User: I'm looking at a 67-residue minibinder against a ParB/Sulfiredoxin domain-containing protein from Sphingobium; the sequence I have may be just one domain of it.

Target: MTQKIRYAAAKGSLPVLQYLTPGQLQVDASYQRSIENGQSRNLIARIAKDWNWDLYQVLVVSRRGDQGLFVVDGQHRLQAAKLRGDIGQLPFVVATYASAQEEAAIFAQLNRQRTPLKALDIFKAALAGRDPEACAVMSLIANAGLSLATSTNNVDQAPGAISNIGGIREARRSWGDKSTLKALRVMARGFDGQVMRYAGTIFGGIAGTVGAADKAGRPISEALLVAVLGGQEQTDWYRDIMSHKAKFPEMRTPDAAAHIITTSYEEAAADDEEIAA

Starting design: MKLSPEQAKRLFDEFARWMIEKGLIDGPVDEEELKDPDDDLFPKLKKFFDIMGLSDEDLIDFKEQFH

The predicted pose of the binder on its target:
Amino acid sequence: MTQKIRYAAAKGSLPVLQYLTPGQLQVDASYQRSIENGQSRNLIARIAKDWNWDLYQVLVVSRRGDQGLFVVDGQHRLQAAKLRGDIGQLPFVVATYASAQEEAAIFAQLNRQRTPLKALDIFKAALAGRDPEACAVMSLIANAGLSLATSTNNVDQAPGAISNIGGIREARRSWGDKSTLKALRVMARGFDGQVMRYAGTIFGGIAGTVGAADKAGRPISEALLVAVLGGQEQTDWYRDIMSHKAKFPEMRTPDAAAHIITTSYEEAAADDEEIAA
Amino acid sequence: MKLSPEQAKRLFDEFARWMIEKGLIDGPVDEEELKDPDDDLFPKLKKFFDIMGLSDEDLIDFKEQFH
């Protein structure tokens, strides 16, 4: 005998699935955020350009009697369909709410309940799907002697496990795979045997230091940079980088980190030249 | 300022409430965003700390609580 869970009565009404033309739908600007910004325009353009029905998520629409149909959720996809011009119908979930105030409250709740997938989880899914970029990133991690973390929770991390996928992808875009691998290797050696608690903040700086030097045709000494990194704790690097960002709040983290790490490296390099002289 | 985990959580809740009140975000702020990289969030956090009369050191101590 299966024990039944006792549930509260279902709230709301069963909505209706309908196919509607994009032109039938209105947007209530009194509570909907504006999509007239660069980020939204870029997203809309990308969805429209590379429209993929397998990625389409059904939109939520409110029926307001004789006032018509209003989009509750899915503005970007709706605008992308309009921009294309060749999409005659889209499937929608059509609901009726007691008032525009209740409709706005549901909109807010839909956005609050939508938890973004973490970059690590997206990366794991991409690896399972054999995405070429994910495989390339994983290859760099493995070749550097590092491993992929099982979660972002630092308490449970093994030494050398990393989760800063976004930072690695950015380094690849900025500096290429050779410089990115070198930076990962330097980090692995500089913090050898450590849980990589602050890799998300520090790595971009290592990559920038290595990458800028490689681009200039004067590669860093890996051994010296490893020694520089090991010269203080990860938390000290983190605090130095955050102090720099506090002075320049609009500065991107990898740029702040690169400034701090490059400065330390150049000081160490200057000291070595002085001793050799 | 050294913050207890409880004090840091309360300060985070105040920051989140302030952002919603000012229309700076549309939904909840994930504590995970305070770990690493927060390039969109950090300028807002810095502004909040400046308004509250808290130092840059206080801000750094606060962020470190979420590591």
């Amino acid at each position: 005998m299966t024990q039944k869970i006792r549930y509260a009565a279902a709230k709301g009404s069963l909505p209706v699935l309908q196919y509607l033309t994009p032109g039938q739908l209105q947007v209530d600007a009194s509570y909907q955020r504006s999509i007239e910004n660069g980020q939204s325009r870029n997203l809309i353009a990308r969805i429209a350009k590379d429209w993929n029905w397998d990625l389409y998520q059904v939109l939520v629409v409110s029926r307001r009697g004789d006032q018509g149909l209003f989009v509750v959720d899915g503005q970007h996809r709706l605008q992308a369909a309009k921009l294309r011009g060749d999409i005659g119908q889209l499937p929608f979930v059509v609901a009726t709410y007691a008032s525009a105030q209740e409709e706005a409250a549901i909109f807010a709740q839909l956005n609050r309940q939508r938890t973004p997938l973490k970059a690590l989880d997206i990366f794991k899914a991409a690896l399972a799907g054999r995405d070429p970029e994910a495989c390339a990133v994983m290859s760099l991690i493995a070749n550097a002697g590092l491993s992929l973390a099982t979660s972002t929770n630092n308490v449970d991390q093994a030494p050398g496990a990393i989760s800063n996928i976004g930072g690695i992808r950015e380094a690849r875009r900025s500096w290429g795979d050779k410089s990115t691998l070198k930076a990962l290797r330097v980090m692995a050696r500089g913090f050898d045997g450590q849980v990589m608690r602050y890799a998300g903040t520090i790595f971009g700086g290592i990559a920038g230091t290595v990458g800028a030097a490689d681009k200039a045709g004067r590669p860093i000494s890996e051994a010296l940079l490893v020694a520089v990194l090991g010269g203080q704790e990860q938390t000290d690097w983190y605090r130095d980088i955050m102090s720099h960002k506090a002075k320049f709040p609009e500065m991107r983290t990898p740029d702040a980190a690169a400034h701090i790490i490059t400065t330390s490296y150049e000081e160490a390099a200057a000291d070595d030249e002085e001793i050799a002289a | 300022m050294k913050l207890s985990p409880e004090q840091a959580k309360r300060l985070f809740d105040e920051f989140a409430r302030w952002m919603i009140e000012k229309g700076l975000i549309d939904g909840p702020v994930d504590e995970e965003e305070l770990k690493d990289p927060d390039d969109d969030l950090f300028p807002k956090l810095k502004k909040f700390f400046d308004i509250m009369g808290l130092s840059d050191e206080d801000l750094i101590d606060f962020k470190e609580q979420f590591h």

How does the binder sit?

Model: First, a caution: the complexes are model-generated and their binding is scored by computation, so nothing here is measured. In the modelled pose, the binder's helices 3 and 4 do most of the work. F42 rests against the target's K245, A246 and P249, and I60 against R239, M242 and S243. Acids surround that greasy core: D39 pairs with the target's K245 and R252, while E57, D61 and E64 all pair with R239. On helix 2, E32 pairs with K118 and K35 hydrogen-bonds to the backbone of T152. The chain ends at H67, beside Y198 and Y238.

User: Take the loop edits D26W + D36F. What happens to those two acids' contacts?

Model: In the parent sequence, D26 forms a salt bridge with the target's R33, and D36 hydrogen-bonds to T201 while lying against G200. With both edits, the design is predicted to bind much more weakly, so the parent sequence stays. The model gives no dependable placement for W26 or F36. Neither aromatic side chain carries the negative charge that D26 offers R33, which may contribute, but the two edits can't be separated.

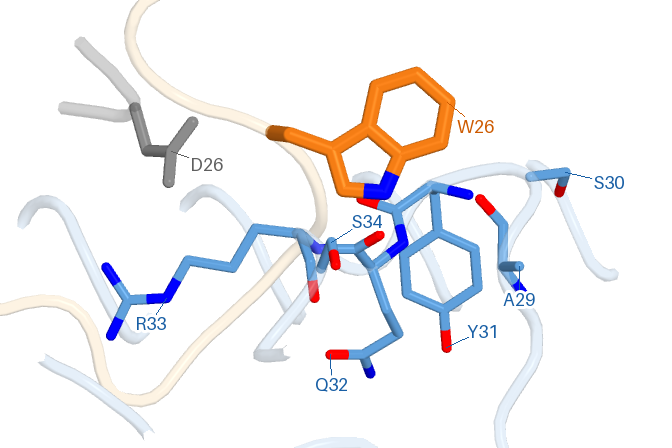
D26W laid onto the earlier design's pose, near target residues A29 to S34, with the old side chain gray, the new one orange and the target blue. Here and below, any dashes link polar atoms that lie close in one sampled model; only those that persist from model to model count as bonds in the text.

User: What about F42M + E57A, on helices 3 and 4?

Model: F42 covers the target's K245, A246 and P249, and E57 pairs with R239. By the model, this design is much less likely to bind, and neither edit is kept. The new contacts can't be read with confidence. Methionine is still nonpolar but has no aromatic ring, and alanine has no charge for R239; either loss could matter.

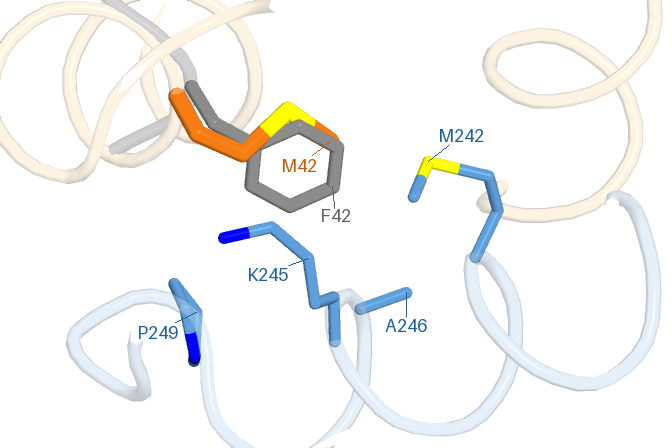
F42M laid onto the earlier design's pose, near target residues M242, K245, A246 and P249.

User: Now G27R + E64I. Isn't E64 busy?

Model: It is: it hydrogen-bonds to the target's Y198 and T235, pairs with R239 and lies along Y238. G27, in a loop, has no steady contact. The design with both edits is predicted to bind more tightly, and it becomes the parent sequence. I64 now nestles against T235, Y238 and R239, while R27 only grazes R112. Nonpolar contact at 64 may be worth more here than the polar contacts it replaces, though G27R came along too.

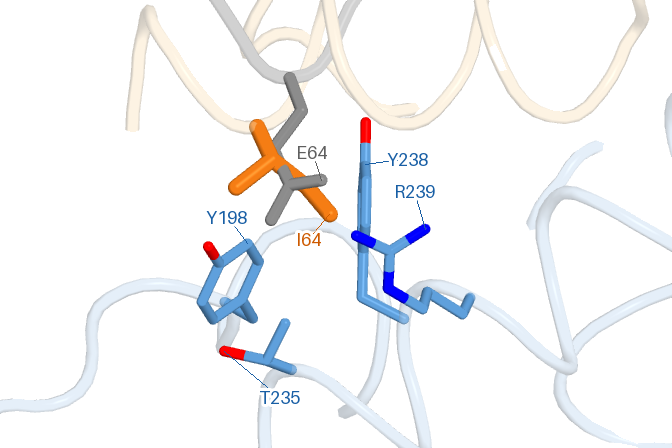
E64I beside target residues Y198, T235, Y238 and R239.

User: Next, K46Q + D61S. Both positions lose a charge.

Model: K46 lies against the target's P249, and D61 forms a salt bridge with R239. Without those charges, the design is predicted to bind far more weakly, so K46 and D61 remain. No trustworthy pose shows what Q46 and S61 do. Serine cannot pair with R239 as an acid does, which is a plausible part of the loss.

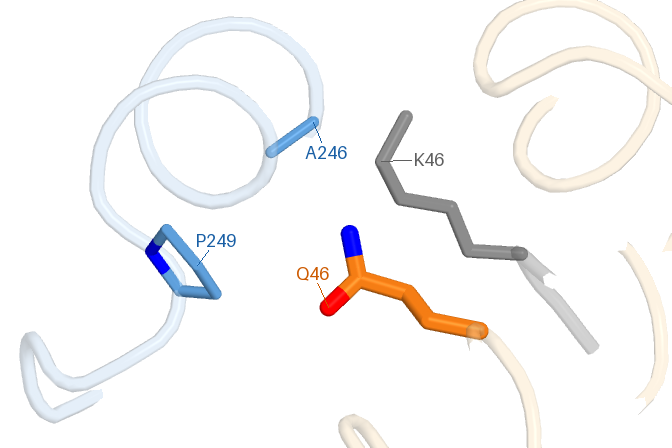
K46Q near target residues A246 and P249.

User: How about four at once: E32D + D38K + K63Q + I64H?

Model: In the parent sequence, E32 hydrogen-bonds to the target's T152, D38 pairs with R252, K63 lies on Y238 and M242, and I64 fills the space by T235, Y238 and R239. The design with all four is less likely to bind, by the model, and is set aside. D32 does reach both K118 and T152, and H64 hydrogen-bonds to Y198 and T235. But K38 loses its partner and Q63 makes only light contact. One possible reason is that polar histidine suits this nonpolar spot less well than isoleucine.

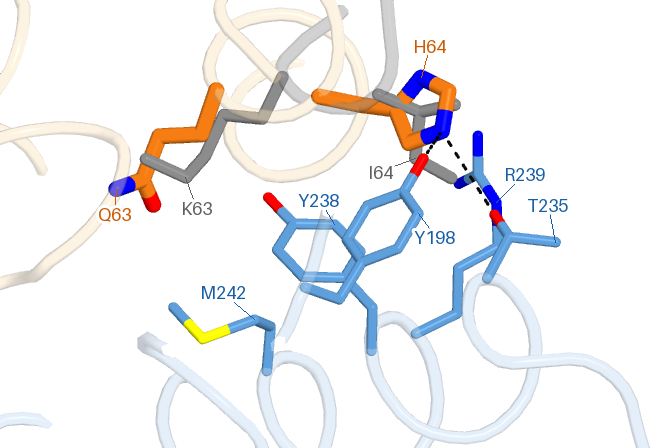
I64H and K63Q near target residues Y198, T235, Y238, R239 and M242.

User: Then E32N + I60Y + H67W?

Model: E32 hydrogen-bonds to T152. I60 is in the middle of helix 4's contact, against Y238, R239, M242 and S243. H67 uses its backbone to hydrogen-bond to N154 and R197, and its side chain lies by Y198 and Y238. Predicted binding drops sharply with these edits, and the parent sequence is unchanged. The pose is too uncertain to assign new contacts. Tyrosine is much bulkier than isoleucine and may not fit at 60, but the other two edits could share the blame.

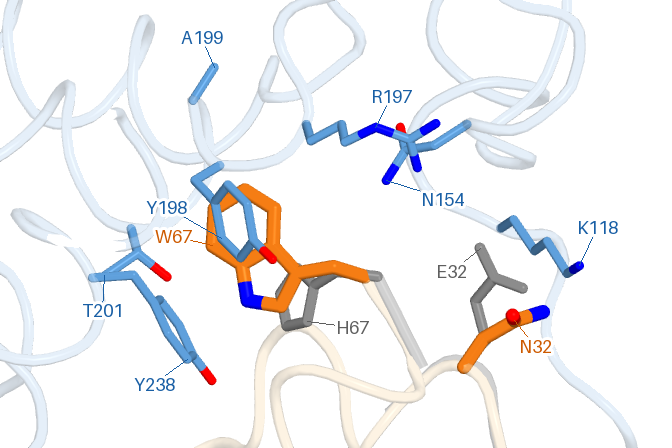
H67W and E32N laid onto the earlier design's pose, near target residues K118, N154, R197, Y198, A199, T201 and Y238.

User: What does R27E + H67R do?

Model: R27 only grazes the target's R112, and H67 has the contacts just described. This design is predicted to bind about as tightly as the parent sequence, which is retained. E27 has no steady contact. R67 stays by Y198 and Y238, and its side chain now hydrogen-bonds to the backbone of R197. Elsewhere, D39 gains contacts with K245, R252 and T253 while E32 and P37 lose theirs, so gains and losses may roughly cancel.

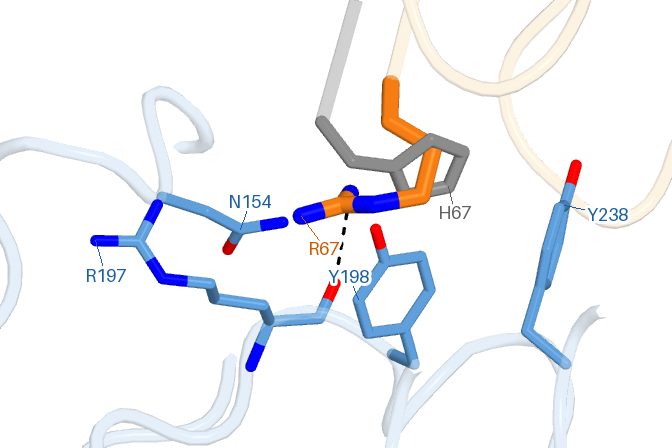
H67R near target residues N154, R197, Y198 and Y238.

User: And P37Y + D38M, side by side in the loop before helix 3?

Model: P37 lies against the target's G200 and hydrogen-bonds to T253 through its backbone; D38 forms a salt bridge with R252. The model expects weaker binding from the edited design, so P37 and D38 stay. Neither Y37 nor M38 keeps a steady contact. Methionine has no charge to offer R252, a likely cost, but the pair leaves each edit's share unknown.

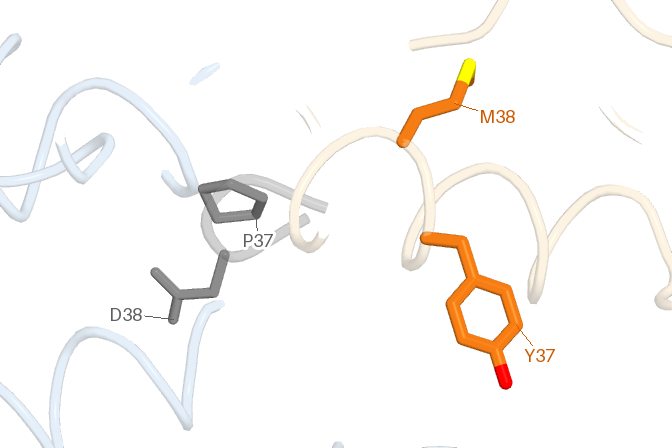
P37Y and D38M, with the old binder laid onto the new pose and no target residue close enough to draw.

User: Consider L34M + D38P + F42L.

Model: L34 just brushes the target's Y238, D38 pairs with R252, and F42 packs against M242, K245 and A246. With these edits, the design is much less likely to bind, by the model, and none is adopted. The binder shifts in its pose, and M34, P38 and L42 all lack steady contacts. Leucine is nonpolar like phenylalanine but smaller and without a ring, so it may not hold this spot.

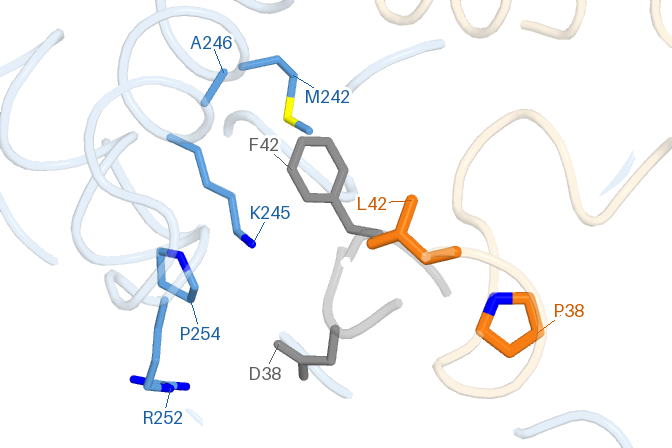
F42L and D38P near target residues M242, K245, A246, R252 and P254.

User: Back to helix 4, with I60V + K63M.

Model: I60 touches the target's Y238, R239, M242 and S243, and K63 lies along Y238 and M242. Together, the edits give a design predicted to bind more tightly, and both go into the parent sequence. V60 keeps R239 and M242, while M63 keeps both of K63's neighbors. An uncharged, nonpolar side chain probably suits Y238 and M242 better than lysine. The gain comes even though D38 loses its salt bridge with R252, so that bridge isn't indispensable.

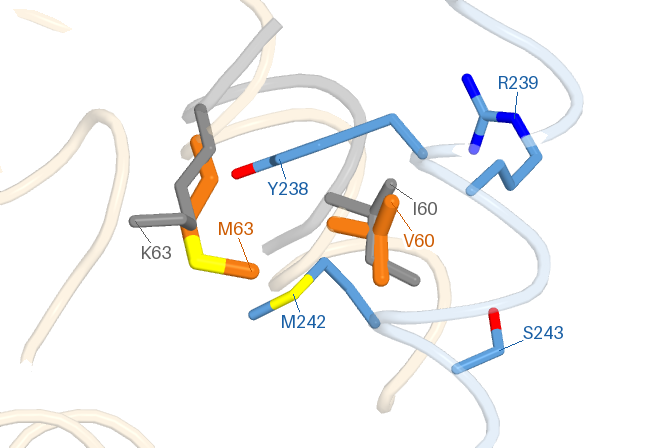
I60V and K63M near target residues Y238, R239, M242 and S243.

User: What about F12H + L34I + D36N + P43L?

Model: F12 has no steady contact, L34 brushes the target's Y238, P43 brushes P249, and D36 lies on G200 with hydrogen bonds to T201's side chain and backbone. Predicted binding is essentially unchanged, and the parent sequence stands. N36 keeps G200 and the bond to T201's side chain but loses the one to its backbone. L43 settles more firmly on P249, just as F42 lets go of it. That exchange may explain the standstill.

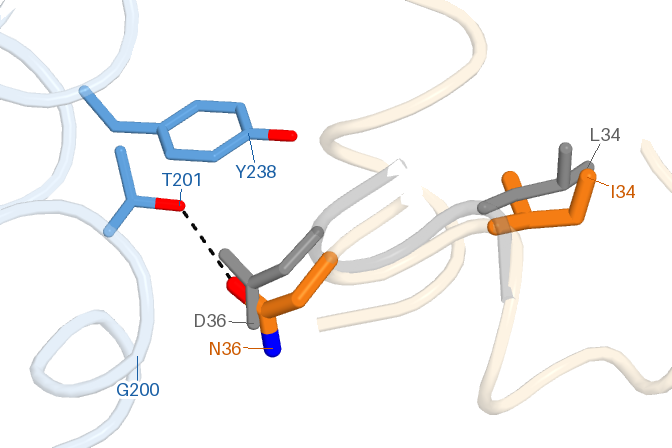
D36N and L34I near target residues G200, T201 and Y238.

User: And A16S + L34I + P37I?

Model: A16 makes no steady contact, L34 brushes the target's Y238, and P37 brushes T253. This design is more likely to bind, by the model, and its three edits are carried forward. Yet S16 and I34 have no steady contact, and I37 only skims M242. K35 gains a hydrogen bond to N154, while D36 loses its contacts with G200 and T201. The contacts don't really explain the gain.

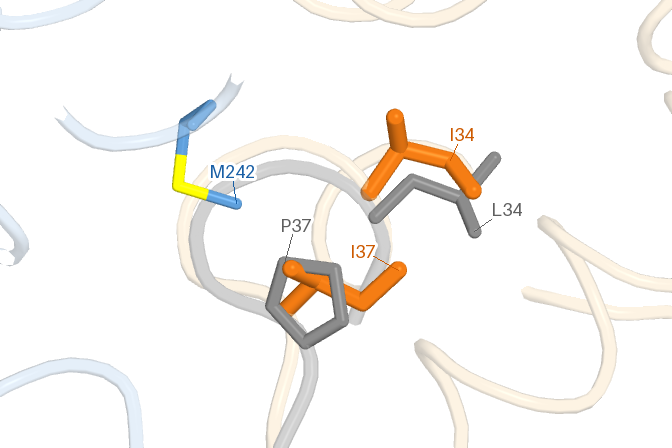
P37I and L34I near target residue M242.

User: Now V60I + M63Y + H67R, all toward the binder's end.

Model: V60 lies on the target's R239 and M242, M63 on Y238 and M242, and H67 by Y198 and Y238, with a backbone hydrogen bond to R197. The edited design is predicted to bind more weakly, so V60, M63 and H67 remain. I60 regains S243, but Y63 keeps only M242, and R67 no longer lies against Y238. Tyrosine's larger, more polar side chain may suit position 63 less well than methionine, though three edits changed together.

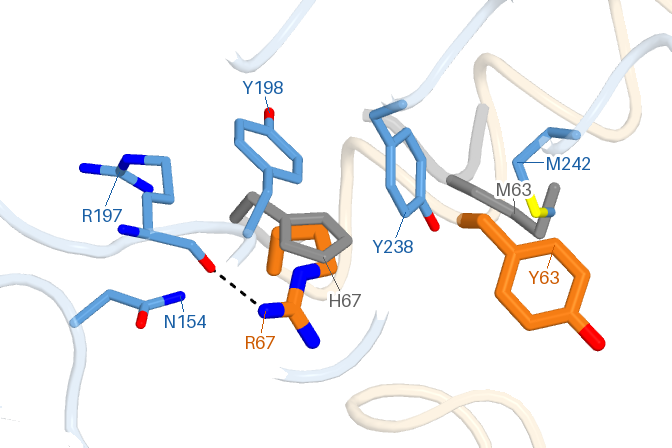
H67R and M63Y near target residues N154, R197, Y198, Y238 and M242.

User: How does F12K + I25V + P43I + D50E fare?

Model: Only P43 is near the target, brushing P249; F12, I25 and D50 have no steady contact. The model predicts tighter binding for this design, and all four edits join the parent sequence. I43 touches P249 and E250 lightly, while the other three new residues still touch nothing steadily. E32 now lies against T152, and K46 hydrogen-bonds to the backbone of A246. Those contacts may help, but they don't show which edit is responsible.

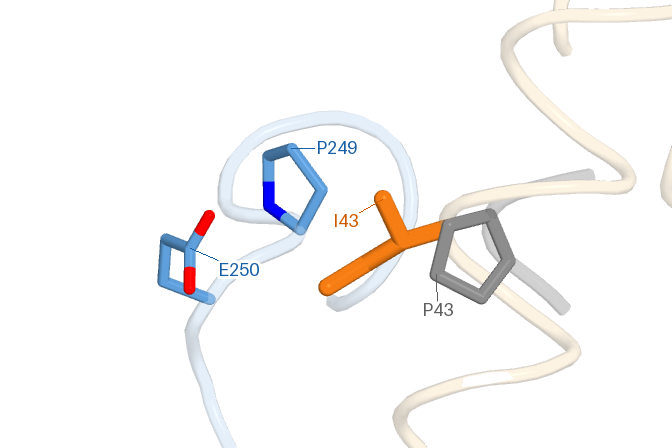
P43I near target residues P249 and E250.

User: So which design comes out best overall?

Model: That last one. It is predicted to bind far more tightly than the starting design, and its modelled interface is confident.

Best design: MKLSPEQAKRLKDEFSRWMIEKGLVDRPVDEEEIKDIDDDLFIKLKKFFEIMGLSDEDLVDFMIQFH

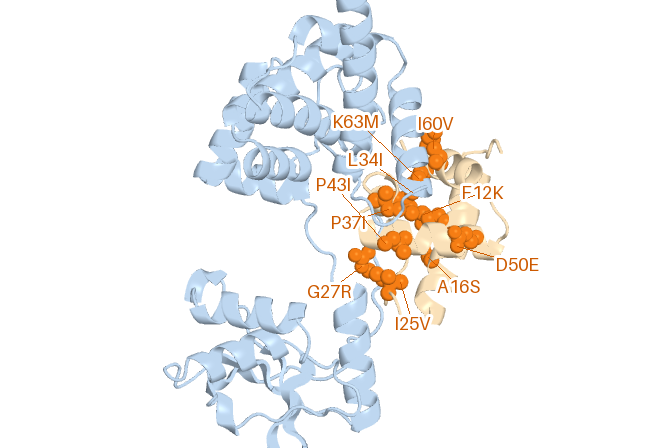
The whole final complex, with the target pale blue, the binder pale orange, and the side chains that differ from the start shown as orange spheres.

User: What does this target want from a binder?

Model: The predictions favor a nonpolar strip with charges around it. The strip faces the target's Y238, M242, A246 and P249. F42 is its anchor: methionine and leucine there both came with large losses, always alongside other edits. Position 64 favors isoleucine over glutamate or histidine, and 63 favors methionine over lysine, glutamine or tyrosine. At 60, a compact valine did well and a bulky tyrosine came with a large loss.

Around the strip, the target's K118, R239, K245 and R252 call for acids. Keep D39, which reaches K245, R252 and T253, and D61, which pairs with R239. E32 faces K118, and K35 hydrogen-bonds to T152 and N154. K46 and H67 are also best kept: no replacement tried at either came with a gain. D38 is less clear, since every replacement came in a weaker design, yet its salt bridge vanished in a better one.

Avoid removing acids that face those positive residues, putting polar groups at 64, or crowding 60. Because nearly every design combined edits, treat these as leanings, and test single changes before relying on any one of them.